# Editing a minibinder against a dienelactone hydrolase domain-containing protein

The target was a dienelactone hydrolase domain-containing protein from Candidatus Rokubacteria bacterium.

Target sequence: MDAYRLAQLGFNVLAPSLFNMFGVPGTNHIGAGAELQAKHGDGEFLGKMEEAWHYLVQRMGSDPARTGCIGHCMGGRLLIPFAADHPQVRAIVLYYPSVRDEPETSHRPRHAFTLARTLKCASLVFCAGQDYIATPAIQGPLWQSFIANGQLVEWHFFSDANHGFRHPDNAGFQPHYADLAWPLVTNFLQRTV

Starting binder: MKRLRREKDGLIYVIFVDEENGFIFVSLNPKGRGLFVPYSENLLDLADEILDDEDFEEIDDDD

In silico complex, binder last:
Amino acid sequence: MDAYRLAQLGFNVLAPSLFNMFGVPGTNHIGAGAELQAKHGDGEFLGKMEEAWHYLVQRMGSDPARTGCIGHCMGGRLLIPFAADHPQVRAIVLYYPSVRDEPETSHRPRHAFTLARTLKCASLVFCAGQDYIATPAIQGPLWQSFIANGQLVEWHFFSDANHGFRHPDNAGFQPHYADLAWPLVTNFLQRTV
Amino acid sequence: MKRLRREKDGLIYVIFVDEENGFIFVSLNPKGRGLFVPYSENLLDLADEILDDEDFEEIDDDD
């Protein structure tokens, strides 16, 4: 995580662990995110994320009118409904969000395509052509959903990129794409947040 | 919650690690713009990564 580099740019960085907020150890084990999401619906995740968000704004004194979000995989997916519920968020950065094209359920009651059309924030999205979770067949309709919201959208597709290309501890890590994405992220955040 | 002060390249960072609520906060200026970064890794492993960074030096905690 590049929290100190982001702090140097003038950001107060709050990073909640999606596992530890449920009292579960965090992990990069394949399938652990799916197991956690099987136990907890989006309402539970969003509720815990809301509590952490209020800590950033209320206790730490960050300006609620000058806030952005960054997420990858499951965190990237969850930022779509989070941003839909928080129109004051100025911008989101999504690395290979793990969106699926599946029917709405009690666990995931709002389809990501529907929500993406409603966003009021600017969006920067990195999509990976070799992504097994959010495949290119999903990425196309997701792109169409984002551009339909009428906000600033910056969309990057790397056809030979893996899911997880950003993280050194991930088997899919590709430092070239991680390094390419970084200046795009910092430039975008400085223009939008 | 652990409150830490760390120096890197002449800058002093305030770092909070809140084990009970499961988050890390990193700032040079707490009145600045906010970034909310939900992640999947273990909080303590991430905290150890930040604390073990060779470019950081521990300084006195004088709150």

Every structure and binding outcome here was predicted by computation, and none was measured.

## Step 1: I24L+K31E+P38Q+Y39L

With I24L+K31E+P38Q+Y39L, predicted affinity rose over the starting binder, and all four edits were carried forward. The binder's loop residue P38 had rested against target L18 and L79. Proline has no backbone NH to donate, whereas Q38 formed a backbone hydrogen bond with target I70 and also bonded to the side chain and backbone of H72.

Binder L39 kept the tyrosine's contacts with target A15 and S17 but lost a backbone bond to L18. Binder L24 still paired with target A15, while position 31 remained peripheral. Q38's new bonds are a plausible source of the gain, though no edit was isolated.

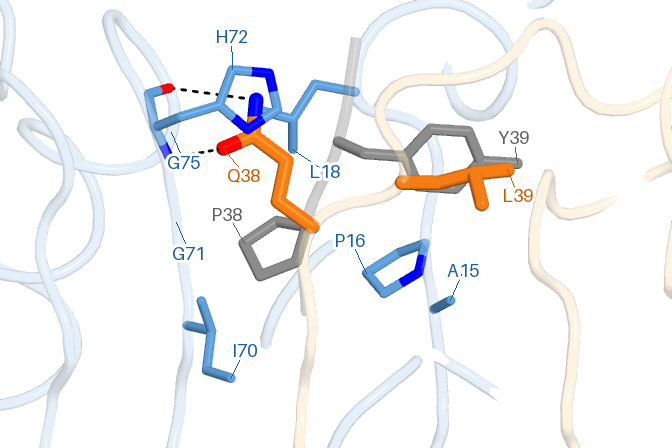
P38Q and Y39L near target A15, P16, L18, I70 and H72, with old side chains gray, new ones orange and target residues blue. Only one of the repeated predictions is pictured each time, with dashes for its possible hydrogen bonds; some don't hold up in repeat predictions, and the text doesn't count them.

## Step 2: S40E

S40E was predicted to stabilize the complex further and joined the best design so far. The binder's loop serine had simply touched target H167. The longer, negatively charged glutamate hydrogen-bonded to H167, lay against H72 and formed a salt bridge with R166. These interactions apparently outweighed its proximity to the target's acidic D2.

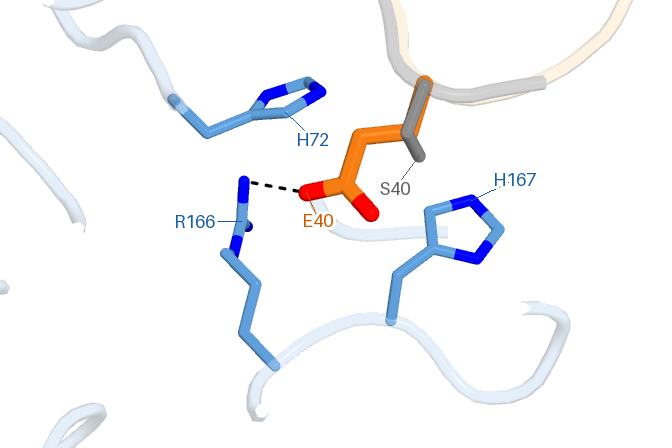
S40E with target H72, R166 and H167.

## Step 3: I15V

Computed binding went down with I15V, which was dropped. In the binder's second strand, I15 had only grazed target Y4, and valine, one carbon smaller, made no lasting contact. Binder E40 also lost its bond to target H167. The edit may have acted through the binder's own packing, since so faint a contact explains little.

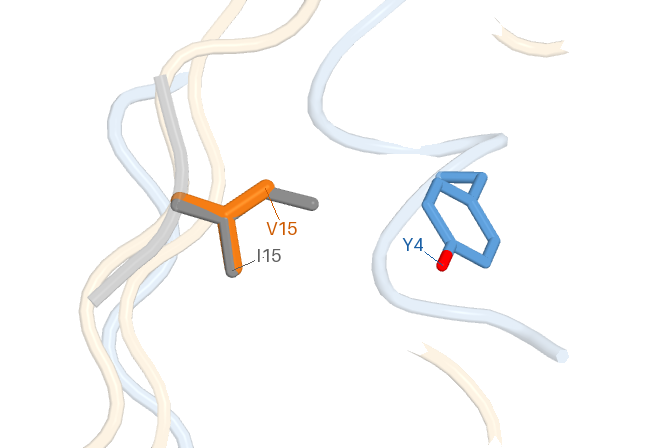
I15V with target Y4.

## Step 4: F23L+G32E+F36V+Q38M

F23L+G32E+F36V+Q38M was predicted to bind worse than the best design so far and was set aside. F36, in the binder's fourth strand, had occupied a largely hydrophobic pocket of target L14, P16, M49, A52, W53 and C69. The binder now shifted: V36 paired with target N12 and L14 instead of G68 and I70, and M38 moved away from H72 toward D2, A3 and V13.

Binder L23 lost target L14 and Y55, and E32 lost the glycine's backbone bond to target D63. With the strand out of its former register, no single edit could be blamed.

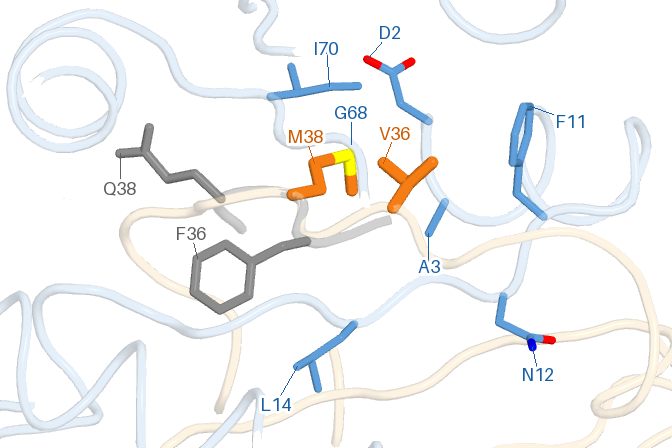
F36V and Q38M with target D2, A3, F11, N12, L14, G68 and I70.

## Step 5: R6K+L35Y+V37L+E40Q

Predicted affinity fell sharply with R6K+L35Y+V37L+E40Q, and the set was discarded. The binder's L35 and V37, on the same face of its fourth strand, had both touched target L6. Their larger replacements kept the backbone pairing but lost that contact, suggesting limited room. Neutral Q40 gave up the salt bridge to target R166 and the bond to H167, and binder K6 no longer reached target Y4. Any of these losses could have contributed.

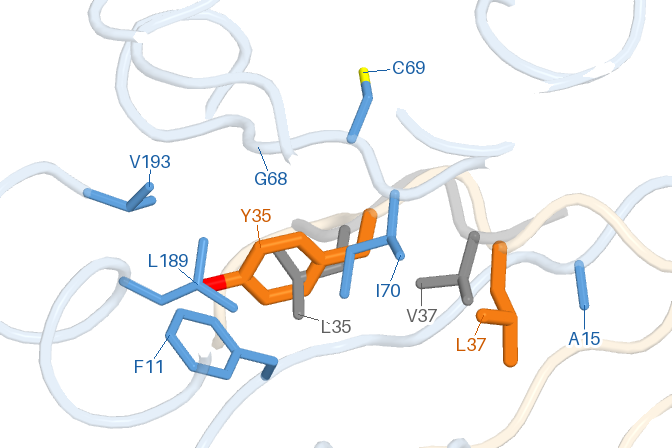
L35Y and V37L with target F11, A15, G68, I70 and L189.

## Step 6: F25S

F25S alone was predicted to destabilize the complex greatly, so phenylalanine stayed. From the binder's third strand, its ring had covered target N12, V13, L14 and M60. Small, polar serine retained only M60, probably leaving a hydrophobic patch poorly covered.

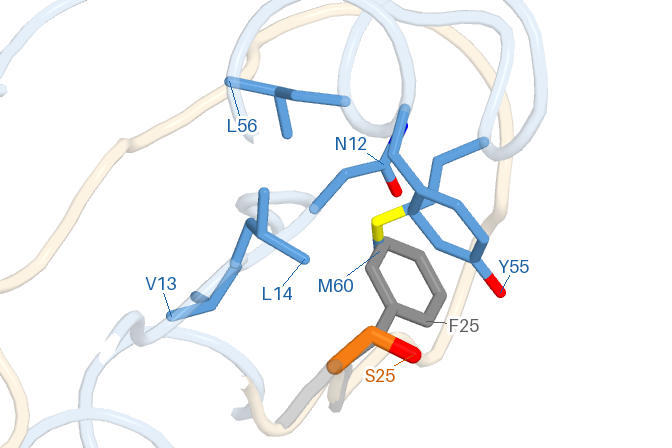
F25S with target N12, V13, L14 and M60.

## Step 7: F23L+P30T+E31Q+F36I

F23L+P30T+E31Q+F36I sent computed binding far down and was not kept. Binder I36 preserved the backbone bonds to target G68 and I70 and reached L56, but lost L14, M49, A52 and C69. Binder L23 held only target P16. Both aliphatic replacements thus covered less than the rings had, a possible cause of the decline. In the binder's loop, T30 lost a backbone bond to target N12, and Q31 made no stable contact.

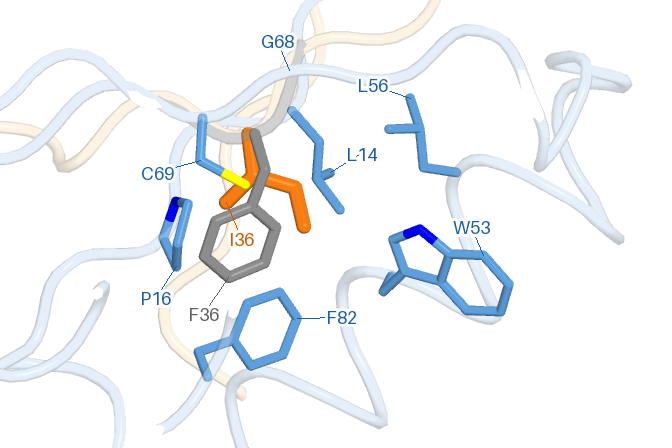
F36I with target L14, P16, W53, L56 and C69.

## Step 8: G32E

The binder carrying only G32E was predicted to bind much worse, and glycine was retained. This loop position kept its backbone bond to target D63, but now placed a negative charge beside that aspartate. Farther away, binder Q38 lost its hold on target H72. Repulsion or the loss of glycine's flexibility may have disturbed the fit. The same edit appeared in step 4's milder decline, but in a shifted complex.

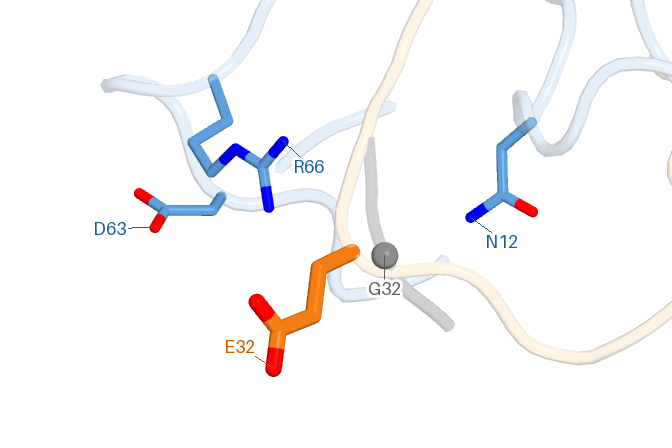
G32E with target N12, D63 and R66.

## Step 9: F25S+L28V+G34A+L39D

A large fall in predicted affinity followed F25S+L28V+G34A+L39D, and none was adopted. Binder S25 again lost target N12 and V13, and step 6 suggests this edit could account for much of the fall. Binder D39 lost the leucine's contacts with target M1, A15 and S17, while V28 let go of target Q8 and gained G10 and N12. Binder A34 kept its backbone bonds and touched target L56.

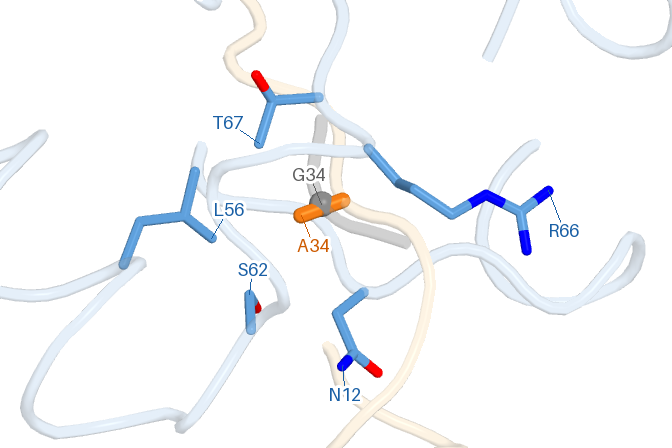
G34A with target N12, L56, S62, R66 and T67.

## Step 10: L28Q+E31D+Q38M+E41N

L28Q+E31D+Q38M+E41N was predicted to destabilize the complex severely and was left behind. Binder M38 gained hydrophobic neighbors, including target P16, M49 and L79, but methionine could not reproduce glutamine's hydrogen bonds with H72. Polar Q28 only brushed target A7 and Q8, where leucine had nestled. Binder N41 traded target M1 for a backbone bond to S17, and D31 sat clear of the target. The added hydrophobic contact evidently did not offset the combined losses.

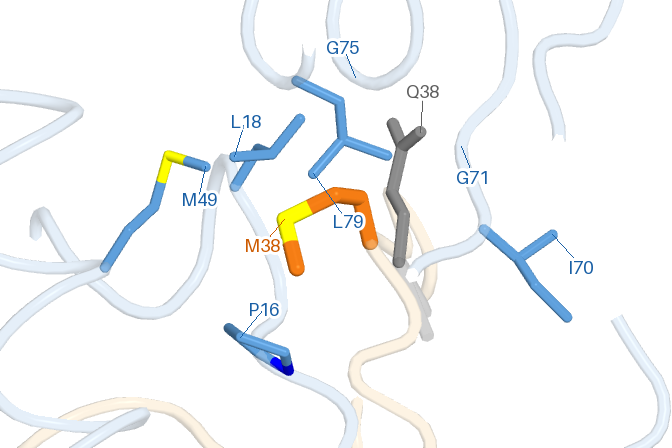
Q38M with target P16, L18, M49, I70 and L79.

## Step 11: V37M

With V37M, computed binding went down, and valine remained. Binder M37 kept target V13, I70 and the backbone bond to L14, but reached toward D2 and A3 and lost L6. Leucine had made a similar exchange in step 5. The site therefore seems to suit a compact side chain, and valine's branching also favors a strand.

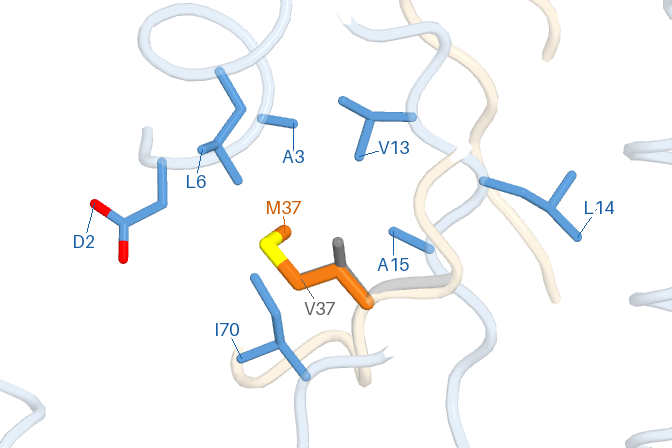
V37M with target D2, A3, L6, V13 and I70.

## Step 12: F25W+N29S+F36W+N42K

F25W+N29S+F36W+N42K was predicted to bind far worse than the best design so far, which stood unchanged. Binder W25 left target N12, V13 and L14 and lay against Y55 and M60. Binder W36 added target L18 and L79 but also lost L14. The larger rings may have fitted poorly, although neither was tried alone. In the binder's loops, S29 gained a backbone bond to target N12, and K42 lost target G26.

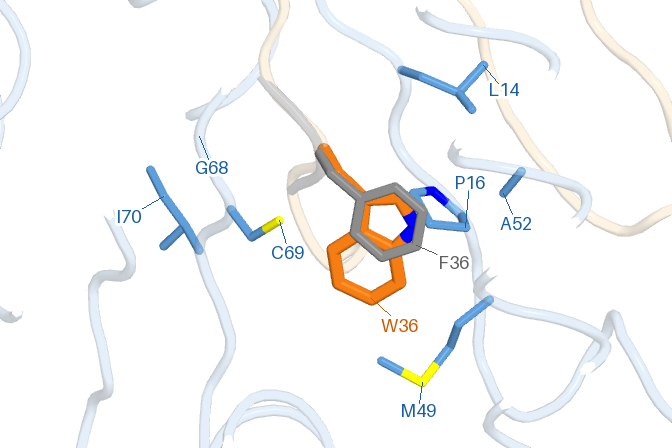
F36W with target L14, P16, M49, A52 and C69.

## Step 13: F23L+F36D+L39T+E41R

Predicted affinity dropped steeply with F23L+F36D+L39T+E41R, so these edits went no further. Binder D36 kept its backbone pairing, but its side chain touched only target P16 and C69. Burying a carboxylate in that hydrophobic pocket was probably costly. Binder L23 again lost target Y55, and T39 lost target M1 and A15. A new salt bridge between binder R41 and target D169 did not rescue the combination.

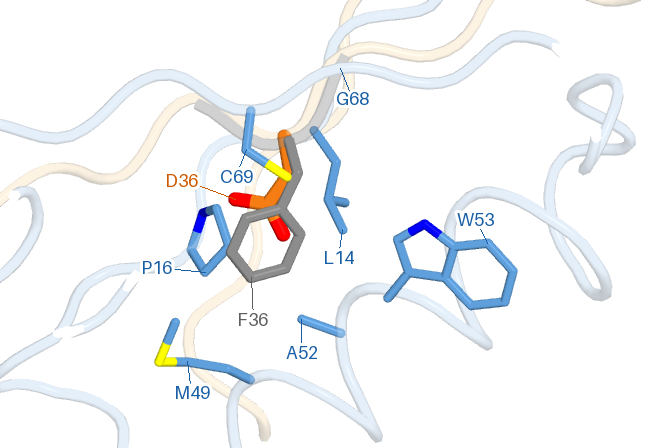
F36D with target L14, P16, M49, W53 and C69.

## Step 14: L24V+N29D+L43F+L46I

For L24V+N29D+L43F+L46I, computed binding went down markedly, and the edits were rejected. In the binder's helix, F43 touched target S17 but lost leucine's contact and backbone bond with N20, while I46 lost target M1. Binder V24 still paired with target A15, and D29 lost a faint contact with target N12. Binder Q38, though unedited, lost its bonds to target H72, so the disturbance may have spread beyond the edited sites.

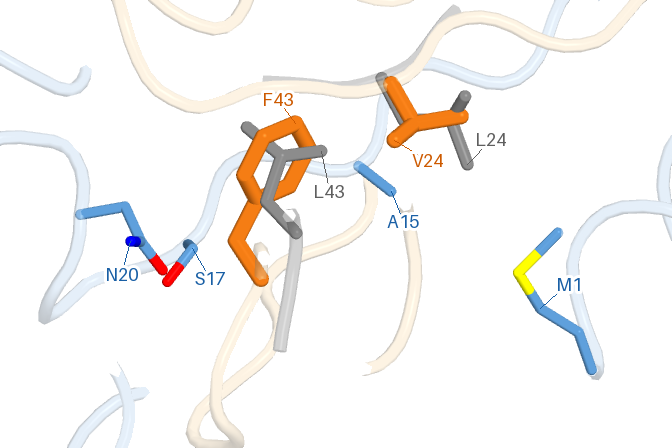
L24V and L43F with target M1, A15, S17 and N20.

## Step 15: G34A

On its own, G34A was predicted to destabilize the complex and was not carried forward. In the binder's fourth strand, alanine kept glycine's backbone bonds to target R66 and G68. The added methyl group may have crowded this tight pairing, but the contacts offer no clear explanation.

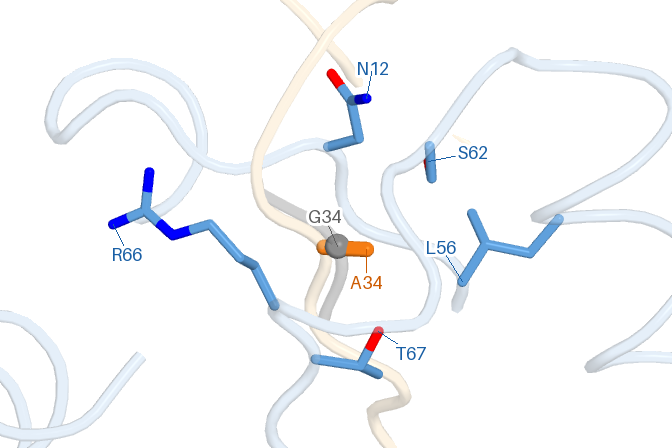
G34A with target N12, L56, S62, R66 and T67.

## The final design

The best design overall came from step 2 and carried I24L+K31E+P38Q+Y39L+S40E. It was predicted to bind far better than the starting binder, with a confidently modelled interface.

Final binder: MKRLRREKDGLIYVIFVDEENGFLFVSLNPEGRGLFVQLEENLLDLADEILDDEDFEEIDDDD

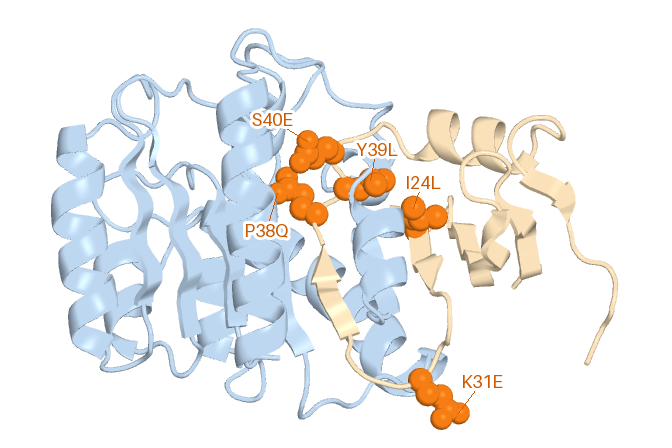
The final complex, with the target pale blue, the binder pale orange and side chains that differ from the start as orange spheres.

## What this target wants from a binder

The predictions favor a binder whose strands pair with the target's own. Binder residues 22, 24 and 26 bonded along target S17, A15 and V13, while residues 33 to 39 ran between the target's N12–P16 and R66–I70 segments.

On that framework, they favor phenylalanine at binder position 25, compact valine at 37, isoleucine at 15 and glycine at 32 and 34, each supported by a single edit. Evidence from combined edits also points to phenylalanine at 23 and 36 and leucine at 28 and 35. At the polar end of the site, the models prefer glutamate at 40 for target R166 and H167 and, less certainly, glutamine at 38 for target H72.

The predictions argue against an acid beside target D63, a small polar residue at binder position 25 and longer side chains at 37. More tentatively, they disfavor charge in the pocket around binder position 36 and tryptophan in place of the phenylalanines at 25 and 36.